# Nanobody substitutions against an OmpA-like domain-containing protein

The starting design was a nanobody (VHH) seated against a mostly helical patch of an OmpA-like domain-containing protein from Gammaproteobacteria. All structures and binding effects described here were computed, and none was measured. Numbering is sequential along each chain rather than by an antibody scheme.

Target sequence: MLWQIIVVFFSINLSLADKVDESSMLKTSNPKIQFLTKYIFKTELPSATRYTISTDALFKEDLSYMPQIDQTLSPIVEASKSARRVLIHAFSDAGLQDRIGVAISNEQAQRVMDYLWFKGINYNVMAAQGMGFSEERLLNNKEVLGDFFNRRIEIDIN

Starting design: QVQLQESGGGLVQAGGSLRLSCAASGRTSSLYVMGWFRQAPGKEREFVAAVFLSTGSTYYADSVKGRFTISRDNAKNTVFLQMNSLKPEDTAVYYCAGINRSYGGINESNMAYWGKGTQVTVSS

In silico complex, binder last:
Amino acid sequence: MLWQIIVVFFSINLSLADKVDESSMLKTSNPKIQFLTKYIFKTELPSATRYTISTDALFKEDLSYMPQIDQTLSPIVEASKSARRVLIHAFSDAGLQDRIGVAISNEQAQRVMDYLWFKGINYNVMAAQGMGFSEERLLNNKEVLGDFFNRRIEIDIN
Amino acid sequence: QVQLQESGGGLVQAGGSLRLSCAASGRTSSLYVMGWFRQAPGKEREFVAAVFLSTGSTYYADSVKGRFTISRDNAKNTVFLQMNSLKPEDTAVYYCAGINRSYGGINESNMAYWGKGTQVTVSS
């Protein structure tokens, strides 16, 4: 599928995600979390601003957009307008570590990229990838962040 | 390159329905989005609806939400516009359009390919 080839072409962004994970030594410095809404928070990283959005706020069960998606993603659209890079990672629930979780999260990441493209964000600054299940530190902060963020989209904007 | 051919236009009474089709041929693998624009007499061409060819995600202008449905034939490079509850203000030439993966946004300057248009006339 030609679309699959294009997604693979942007897989270079996976190595950038590893660099973001390299800042794990900085996790001991308690990175600042700022809630924009109950569905979205942002984290300032050394080289990017990360927006974290629960996929429950973005998608219905059939992966169509929730009716309020414009309101939900408005801050991300605004932040992306002047960005040099917009990196979109989707994460599935803990019980979906296999190919199913990767496939669902790939579709979610792509649908977020399509949405941003529709809102005018340049295709060549964006990359989207589903990561399946990930044991991020957000999962370890469950009591602070709630279950909404076990299934999430992370959007890194530089 | 890519040719777009509309069909299905015509005359219909207010409250009626029409279904437009747009078949894409040629080097269609470059298409990212297909959609519909319309131009009423004396007005600028305006966006109506779009569908992303890989994901099936859809978008609508506010003026047609809930009345029009865009869809894609899974097996072919054809998109459809089902127009229900038609109003006299929907009278226009409807153009099929196609976009590659270049700049973001649905607007005339980003359209790579245009059909010749099909007339829709809604009588009161």
């Amino acid at each position: 599928m030609l679309w699959q080839i294009i997604v693979v072409f942007f897989s270079i962004n996976l190595s950038l995600a590893d660099k973001v994970d390299e800042s794990s030594m900085l996790k001991t410095s308690n990175p600042k979390i700022q809630f924009l809404t109950k569905y979205i928070f942002k984290t300032e990283l050394p080289s990017a601003t990360r927006y974290t959005i629960s996929t429950d706020a973005l998608f219905k069960e059939d992966l169509s957009y929730m009716p309020q998606i414009d309101q939900t993603l408005s801050p991300i659209v605004e932040a992306s307008k002047s960005a040099r890079r917009v990196l979109i990672h989707a994460f599935s629930d803990a019980g979906l570590q296999d190919r199913i979780g990767v496939a669902i999260s790939n579709e979610q990441a792509q649908r977020v990229m399509d949405y941003l493209w529709f809102k005018g964000i340049n295709y060549n600054v964006m990359a989207a990838q589903g990561m399946g299940f990930s044991e991020e530190r957000l999962l370890n902060n469950k009591e602070v962040l709630g279950d909404f963020f076990n299934r999430r989209i992370e959007i890194d904007i530089n | 390159q890519v040719q777009l051919q509309e069909s299905g236009g015509g005359l219909v009474q207010a409250g009626g329905s029409l279904r437009l089709s747009c078949a894409a041929s040629g080097r269609t693998s470059s298409l990212y989005v297909m959609g519909w624009f319309r131009q009423a007499p004396g007005k600028e061409r305006e966006f109506v609806a779009a569908v992303f060819l890989s994901t099936g995600s859809t978008y609508y202008a506010d003026s047609v939400k809930g009345r029009f449905t865009i869809s894609r034939d899974n097996a072919k490079n054809t998109v459809f516009l089902q127009m229900n509850s038609l109003k006299p203000e929907d009278t226009a030439v409807y153009y099929c359009a196609g976009i590659n993966r270049s700049y973001g946004g649905i607007n005339e300057s980003n359209m790579a390919y245009w059909g010749k248009g099909t007339q829709v006339t809604v009588s009161s």

The interface centered on target W117 and F118. Binder Y32, V33 and I99 lay against the tryptophan, F47 and Y59 against the phenylalanine, and F52 and I106 against both. Binder Y32 and T55 hydrogen-bonded to target D114, while CDR3 made backbone hydrogen bonds to target W117 and reached target Y123 through R101. Each variant was built on and compared with the template, the best design at that point.

## S54K

Binder S54, in CDR2, had no consistent contact with the target and was replaced by lysine. Predicted affinity was essentially unchanged, and the template was kept. K54 found no lasting partner either, which probably explains why the added charge mattered so little.

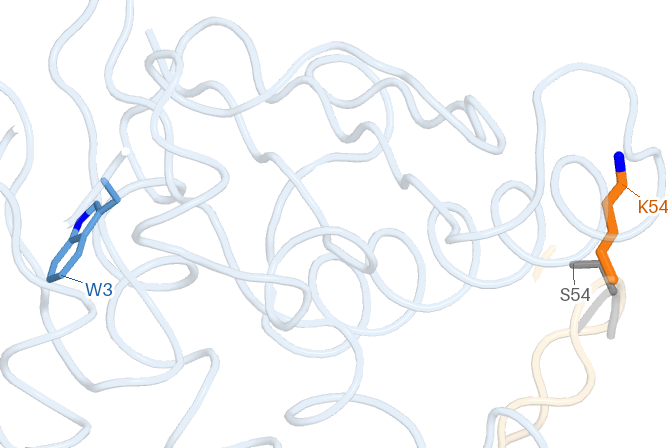
S54K is shown with target W3, with the old side chain gray, the new one orange and the target blue. These views use one predicted model apiece and draw its polar contacts as dashes; the description keeps to bonds found in a majority of the models.

## F52Y

This substitution added a hydroxyl to binder F52, the CDR2 ring resting against target D114, W117 and F118. It was computed to be strongly unfavorable and was dropped. The variant could not be placed reliably on the target. One possibility is that this snug site had no room for a hydroxyl.

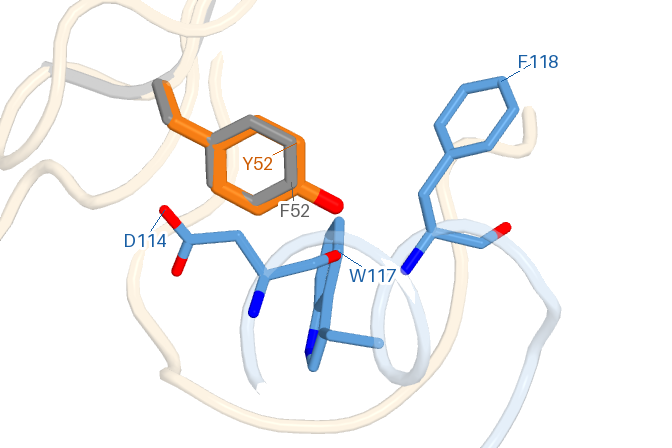
F52Y is laid onto the template's pose beside target D114, W117 and F118.

## I99V

Binder I99, in CDR3, leaned on target W117 and was shortened to valine. Predicted affinity increased, and this variant became the template. V99 still met the tryptophan, although binder I106 no longer did. The smaller branched side chain may have given the bulky ring a more comfortable fit.

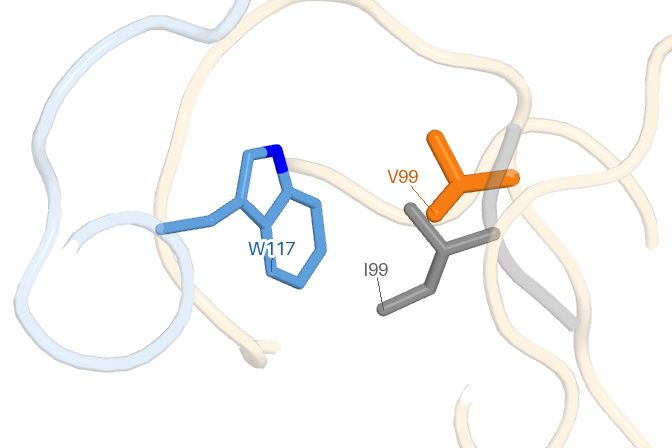
I99V is shown with target W117.

## G104I

Isoleucine replaced binder G104, whose CDR3 backbone hydrogen-bonded to target N122. Predicted affinity decreased sharply, so glycine stayed. I104 lay against target G120 and N122 without that bond, and the backbone pairing of binder S102 with target Y123 also disappeared. Contacts gained elsewhere apparently could not compensate for a disturbed loop backbone.

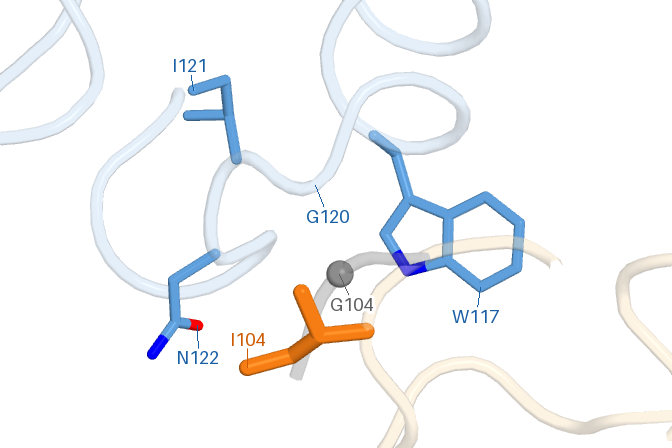
G104I is shown with target W117, G120, I121 and N122.

## Y103I

Binder Y103, in CDR3, bonded to target W117 through its backbone and was changed to isoleucine. The substitution was computed to be about neutral and was not adopted. I103 made the same hydrogen bond, suggesting that the aromatic ring was dispensable.

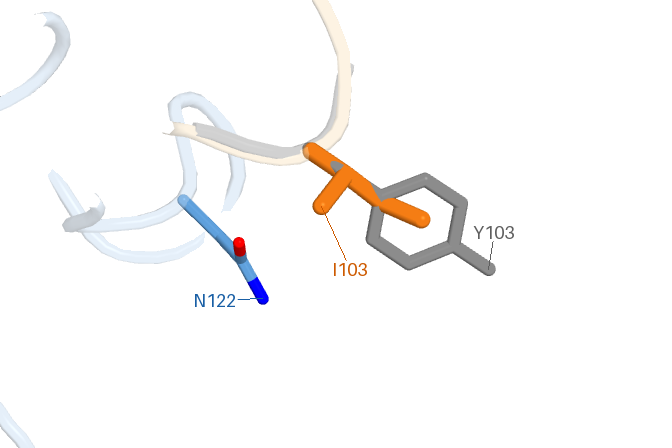
Y103I is shown with target N122.

## F52W

Binder F52, which touched target D114 and W117 in this template, was enlarged to tryptophan. A large decrease in predicted affinity left the template unchanged. W52 met target D114 and F118 but not W117, and binder Y59 traded target Y65 for hydrogen bonds to target D70 and K119. As with tyrosine, the larger side chain may have been a poor fit.

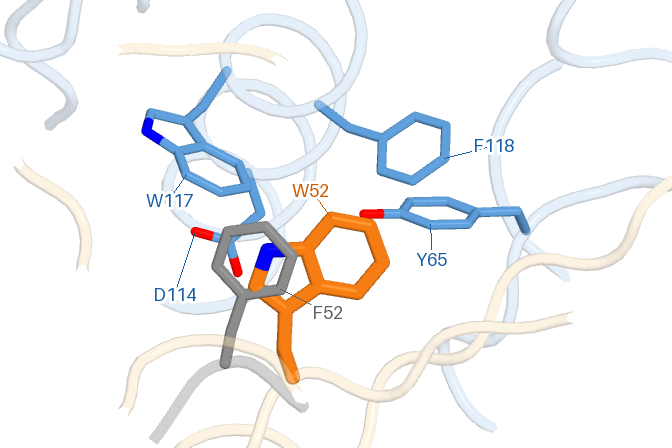
F52W is shown with target Y65, D114, W117 and F118.

## I106P

Proline replaced binder I106, a CDR3 residue lying against target F118. Predicted affinity stayed about level, and the template stood. P106 reached both target W117 and F118, but surrounding contacts were reshuffled: binder Y59 bonded to target K119 instead of Y65, and binder Y32 lost its bond to target D114. Gains and losses may have cancelled.

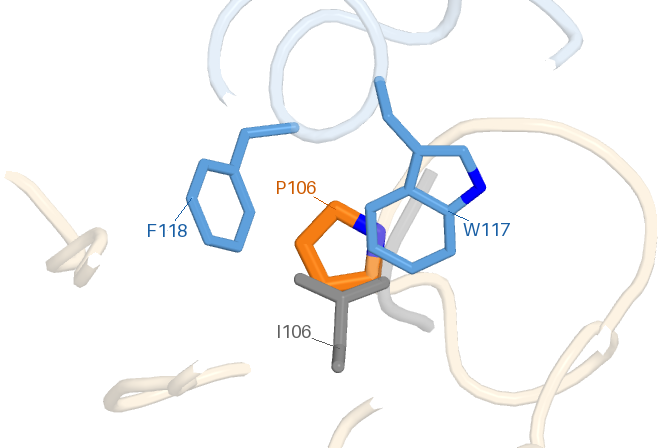
I106P is shown with target W117 and F118.

## R101K

Binder R101, in CDR3, lay along target Y123 and hydrogen-bonded to it. Exchanging it for lysine made little difference to predicted affinity, and arginine was retained. K101 reproduced both interactions, presumably because it also offers a long aliphatic stem with a charged hydrogen-bond donor at the tip.

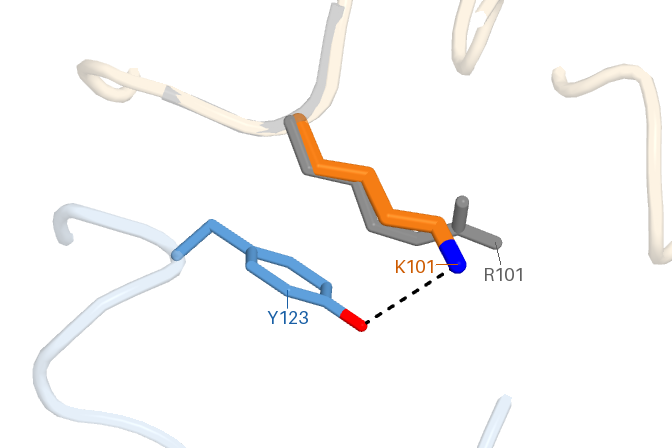
R101K is shown with target Y123.

## G105S

Binder G105, in CDR3, paired backbone to backbone with target W117 and was changed to serine. This was computed to be highly unfavorable and was discarded. No dependable binding pose emerged, so contacts could not explain the result. Such a close backbone approach may leave no space for a side chain.

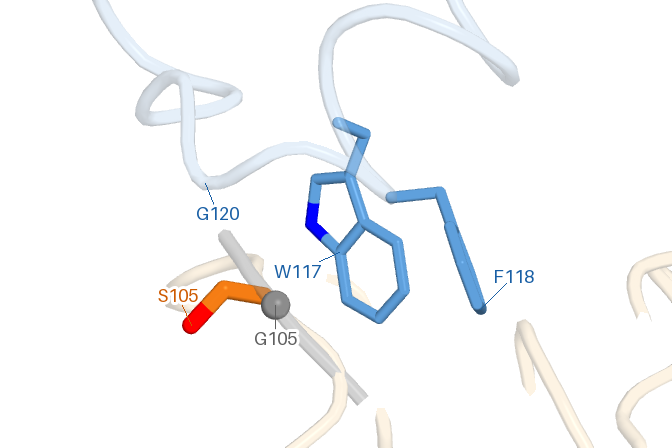
G105S is shown with target W117, F118 and G120.

## T58A and I106P

This variant combined alanine at binder T58, a CDR2 position without a consistent target contact, with proline at binder I106, which touched target F118. The pair was computed to be favorable, and both joined V99 in the template.

A58 only grazed target Y65 and F118, while P106 spanned target W117 and F118. Binder Y59 gained hydrogen bonds to target D70 and K119, binder S57 settled against target D114, and binder Y32 let go of target D114 and W117. Since I106P alone had been neutral, T58A appeared to contribute, but whether it needed the proline was not tested.

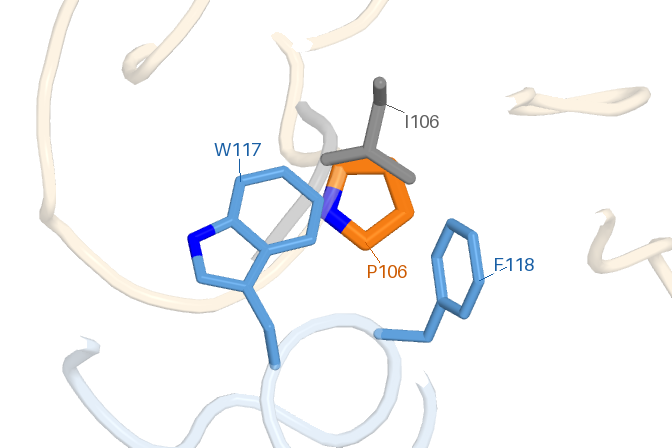
I106P is shown in the paired variant with target W117 and F118.

## Y59F

Binder Y59, in CDR2, rested against target D70, Y115, F118 and K119 and hydrogen-bonded to D70 and K119. When phenylalanine took its place, predicted affinity decreased, so tyrosine was kept. F59 lay against target Y65, Y115 and F118 with no hydrogen bonds. The hydroxyl had probably helped by engaging the charged edge of this aromatic patch.

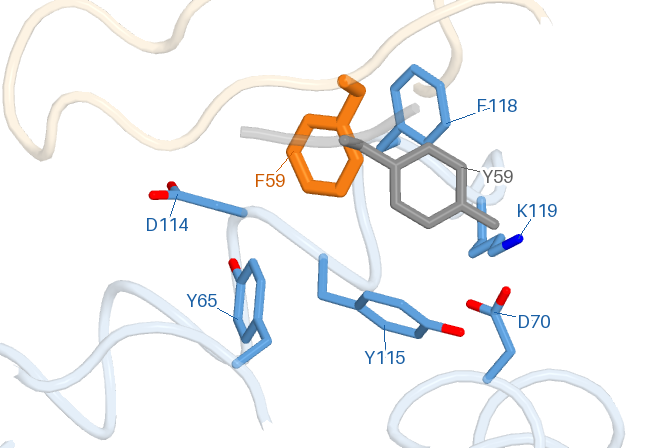
Y59F is shown with target Y65, D70, D114, Y115, F118 and K119.

## G104K

Lysine was introduced at binder G104, whose backbone still bonded to target N122. Predicted affinity decreased steeply, and the variant was set aside. The nanobody shifted, and the K104 backbone bonded to target W117 instead. Binder Y32 regained contacts, but binder T55 and S57 lost their bonds to target D114, suggesting that a disturbance in CDR3 had spread to CDR2.

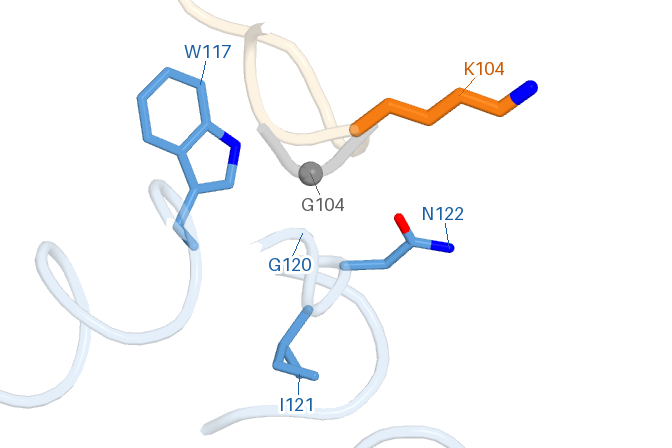
G104K is shown with target W117, G120, I121 and N122.

## G104R

Binder G104, the backbone partner of target N122, was changed to arginine. The substitution was computed to be very unfavorable, and the template was retained. As with lysine, the pose moved, the backbone bond switched to target W117, and binder T55 and S57 no longer bonded to target D114. Charge alone seemed an unlikely cause, given the result with uncharged isoleucine.

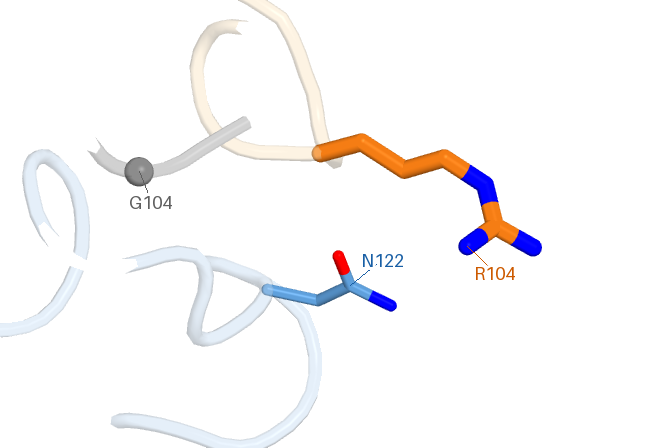
G104R is shown with target N122, with the old binder laid onto the new pose.

## G104P

Proline took the place of binder G104, whose backbone bonded to target N122. Predicted affinity decreased greatly, and glycine remained. P104 lost that bond and only brushed target W117 and G120. Proline has no backbone NH to donate, but every replacement tried here lost the bond, so the likelier shared cause was a loop shape that depended on glycine.

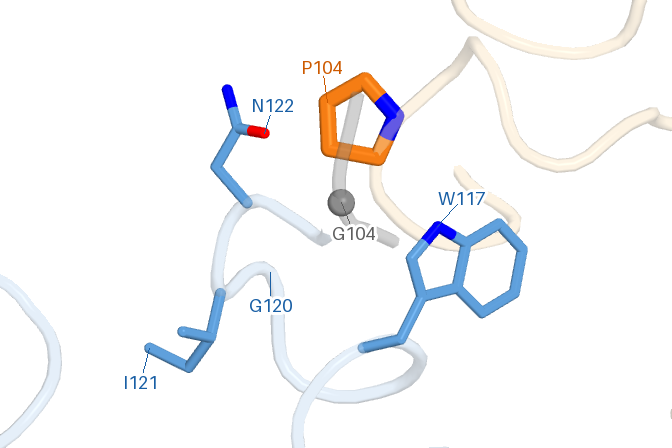
G104P is shown with target W117, G120, I121 and N122.

## Y103I on the template carrying A58 and P106

Binder Y103, still bonded through its backbone to target W117, was again replaced by isoleucine. This time predicted affinity increased, and I103 entered the template. The backbone bond was unchanged, so the contacts did not account for the gain. Nearby binder P106 may have altered which side chain best suited the loop.

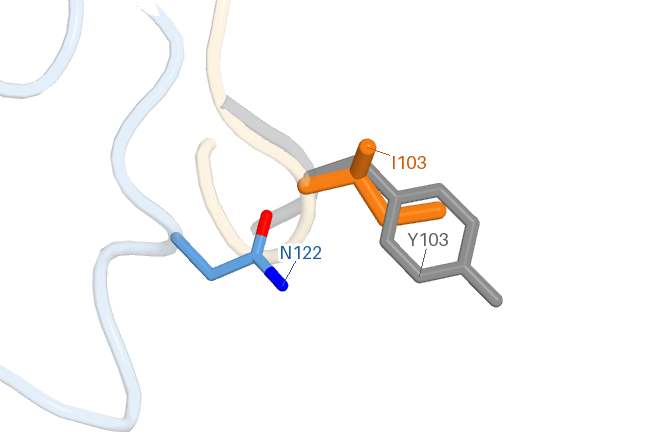
Y103I is shown with target N122.

## A58T and Y59V

Binder A58, in light contact with target Y65 and F118, reverted to threonine, while valine replaced binder Y59, which engaged target D70, Y115, F118 and K119. Together they were computed to be strongly unfavorable, and neither was kept.

T58 skimmed target Y65, V59 reached only target F118, and binder F52 lost contact with target F118 and Y123. Removing the tyrosine's ring and hydroxyl was a plausible cause, but its effect could not be separated from that of the reversion.

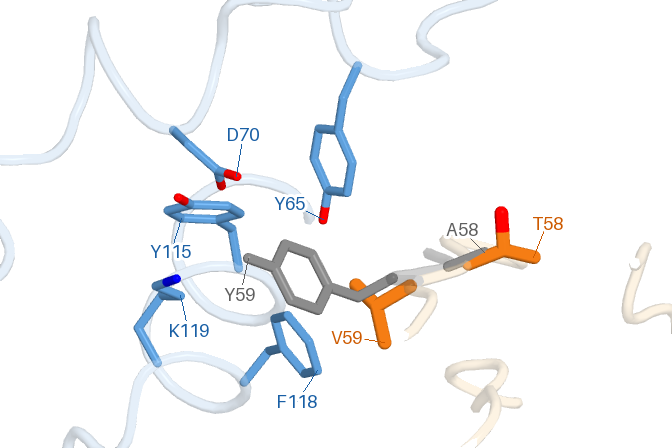
Y59V and A58T are shown with target Y65, D70, Y115, F118 and K119.

## R101V

Binder R101, now lying against target W117 and Y123 with a backbone bond to the former, was shortened to valine. Predicted affinity decreased by a wide margin, so arginine stayed. V101 had no lasting target contact, the nanobody moved, and binder S102 lost its backbone pairing with target Y123. Since lysine had been tolerated earlier, this position probably needed length, positive charge or both.

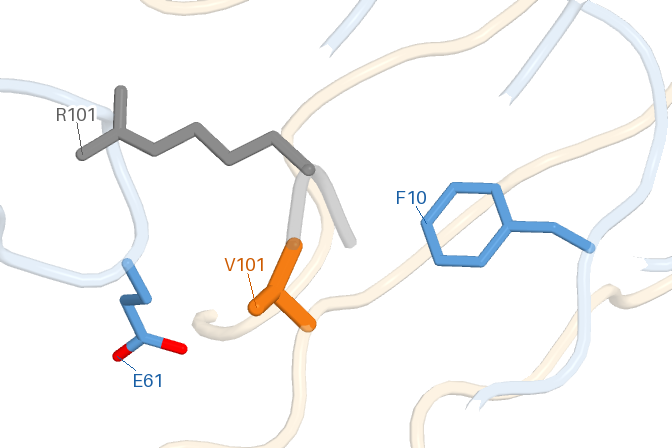
R101V is shown with target F10 and E61, with the old binder laid onto the new pose.

## V33I

Binder V33, in CDR1, sat against target W117 and was extended to isoleucine. The computed effect was negligible, and valine was kept. I33 maintained the contact while binder R101 stopped resting on that tryptophan, so the extra carbon may simply have displaced a neighbor.

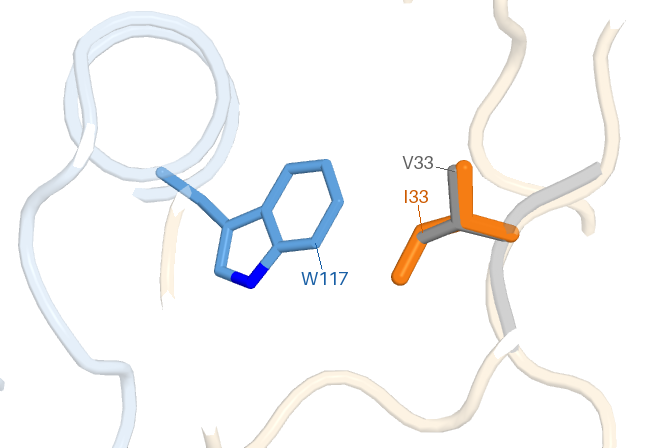
V33I is shown with target W117.

## T58A, I99V, Y103I and I106P together

The best design carried these four substitutions. Its predicted affinity was far higher than that of the starting design, and its interface was modelled with confidence.

Final design: QVQLQESGGGLVQAGGSLRLSCAASGRTSSLYVMGWFRQAPGKEREFVAAVFLSTGSAYYADSVKGRFTISRDNAKNTVFLQMNSLKPEDTAVYYCAGVNRSIGGPNESNMAYWGKGTQVTVSS

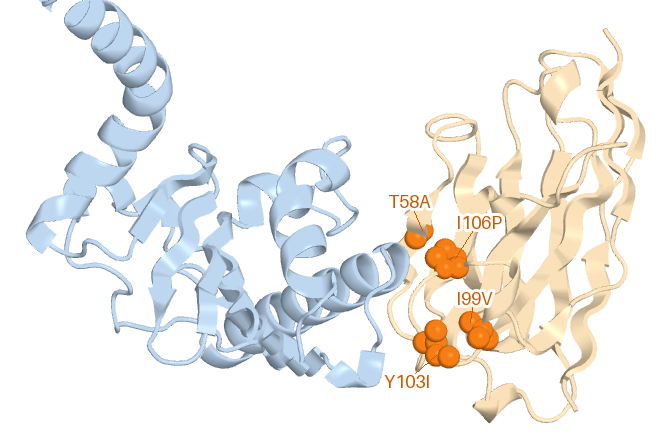
The final complex is shown with the target pale blue, the binder pale orange and the side chains that differ from the start as orange spheres.

The predictions favored a closely fitted hydrophobic surface around target W117 and F118, formed by binder V33, A50, F52, V99 and P106. Binder position 52 preferred phenylalanine to larger aromatics, 99 preferred valine to isoleucine, and 33 accepted either valine or isoleucine. A58 and P106 were favored as a pair, and I103 helped only once they were present.

Around that core, the favored design had binder T55 and S57 hydrogen-bonded to target D114, though neither was varied. Tyrosine suited binder position 59, with its ring on target Y115 and F118 and hydrogen bonds to target D70 and K119. A long, basic side chain suited binder position 101, alongside target Y123.

Binder residues 102 to 105 held target W117, N122 and Y123 through backbone hydrogen bonds. The predictions favored keeping glycine at binder positions 104 and 105, and argued against enlarging F52, removing the hydroxyl of Y59 or giving position 101 a short hydrophobic side chain.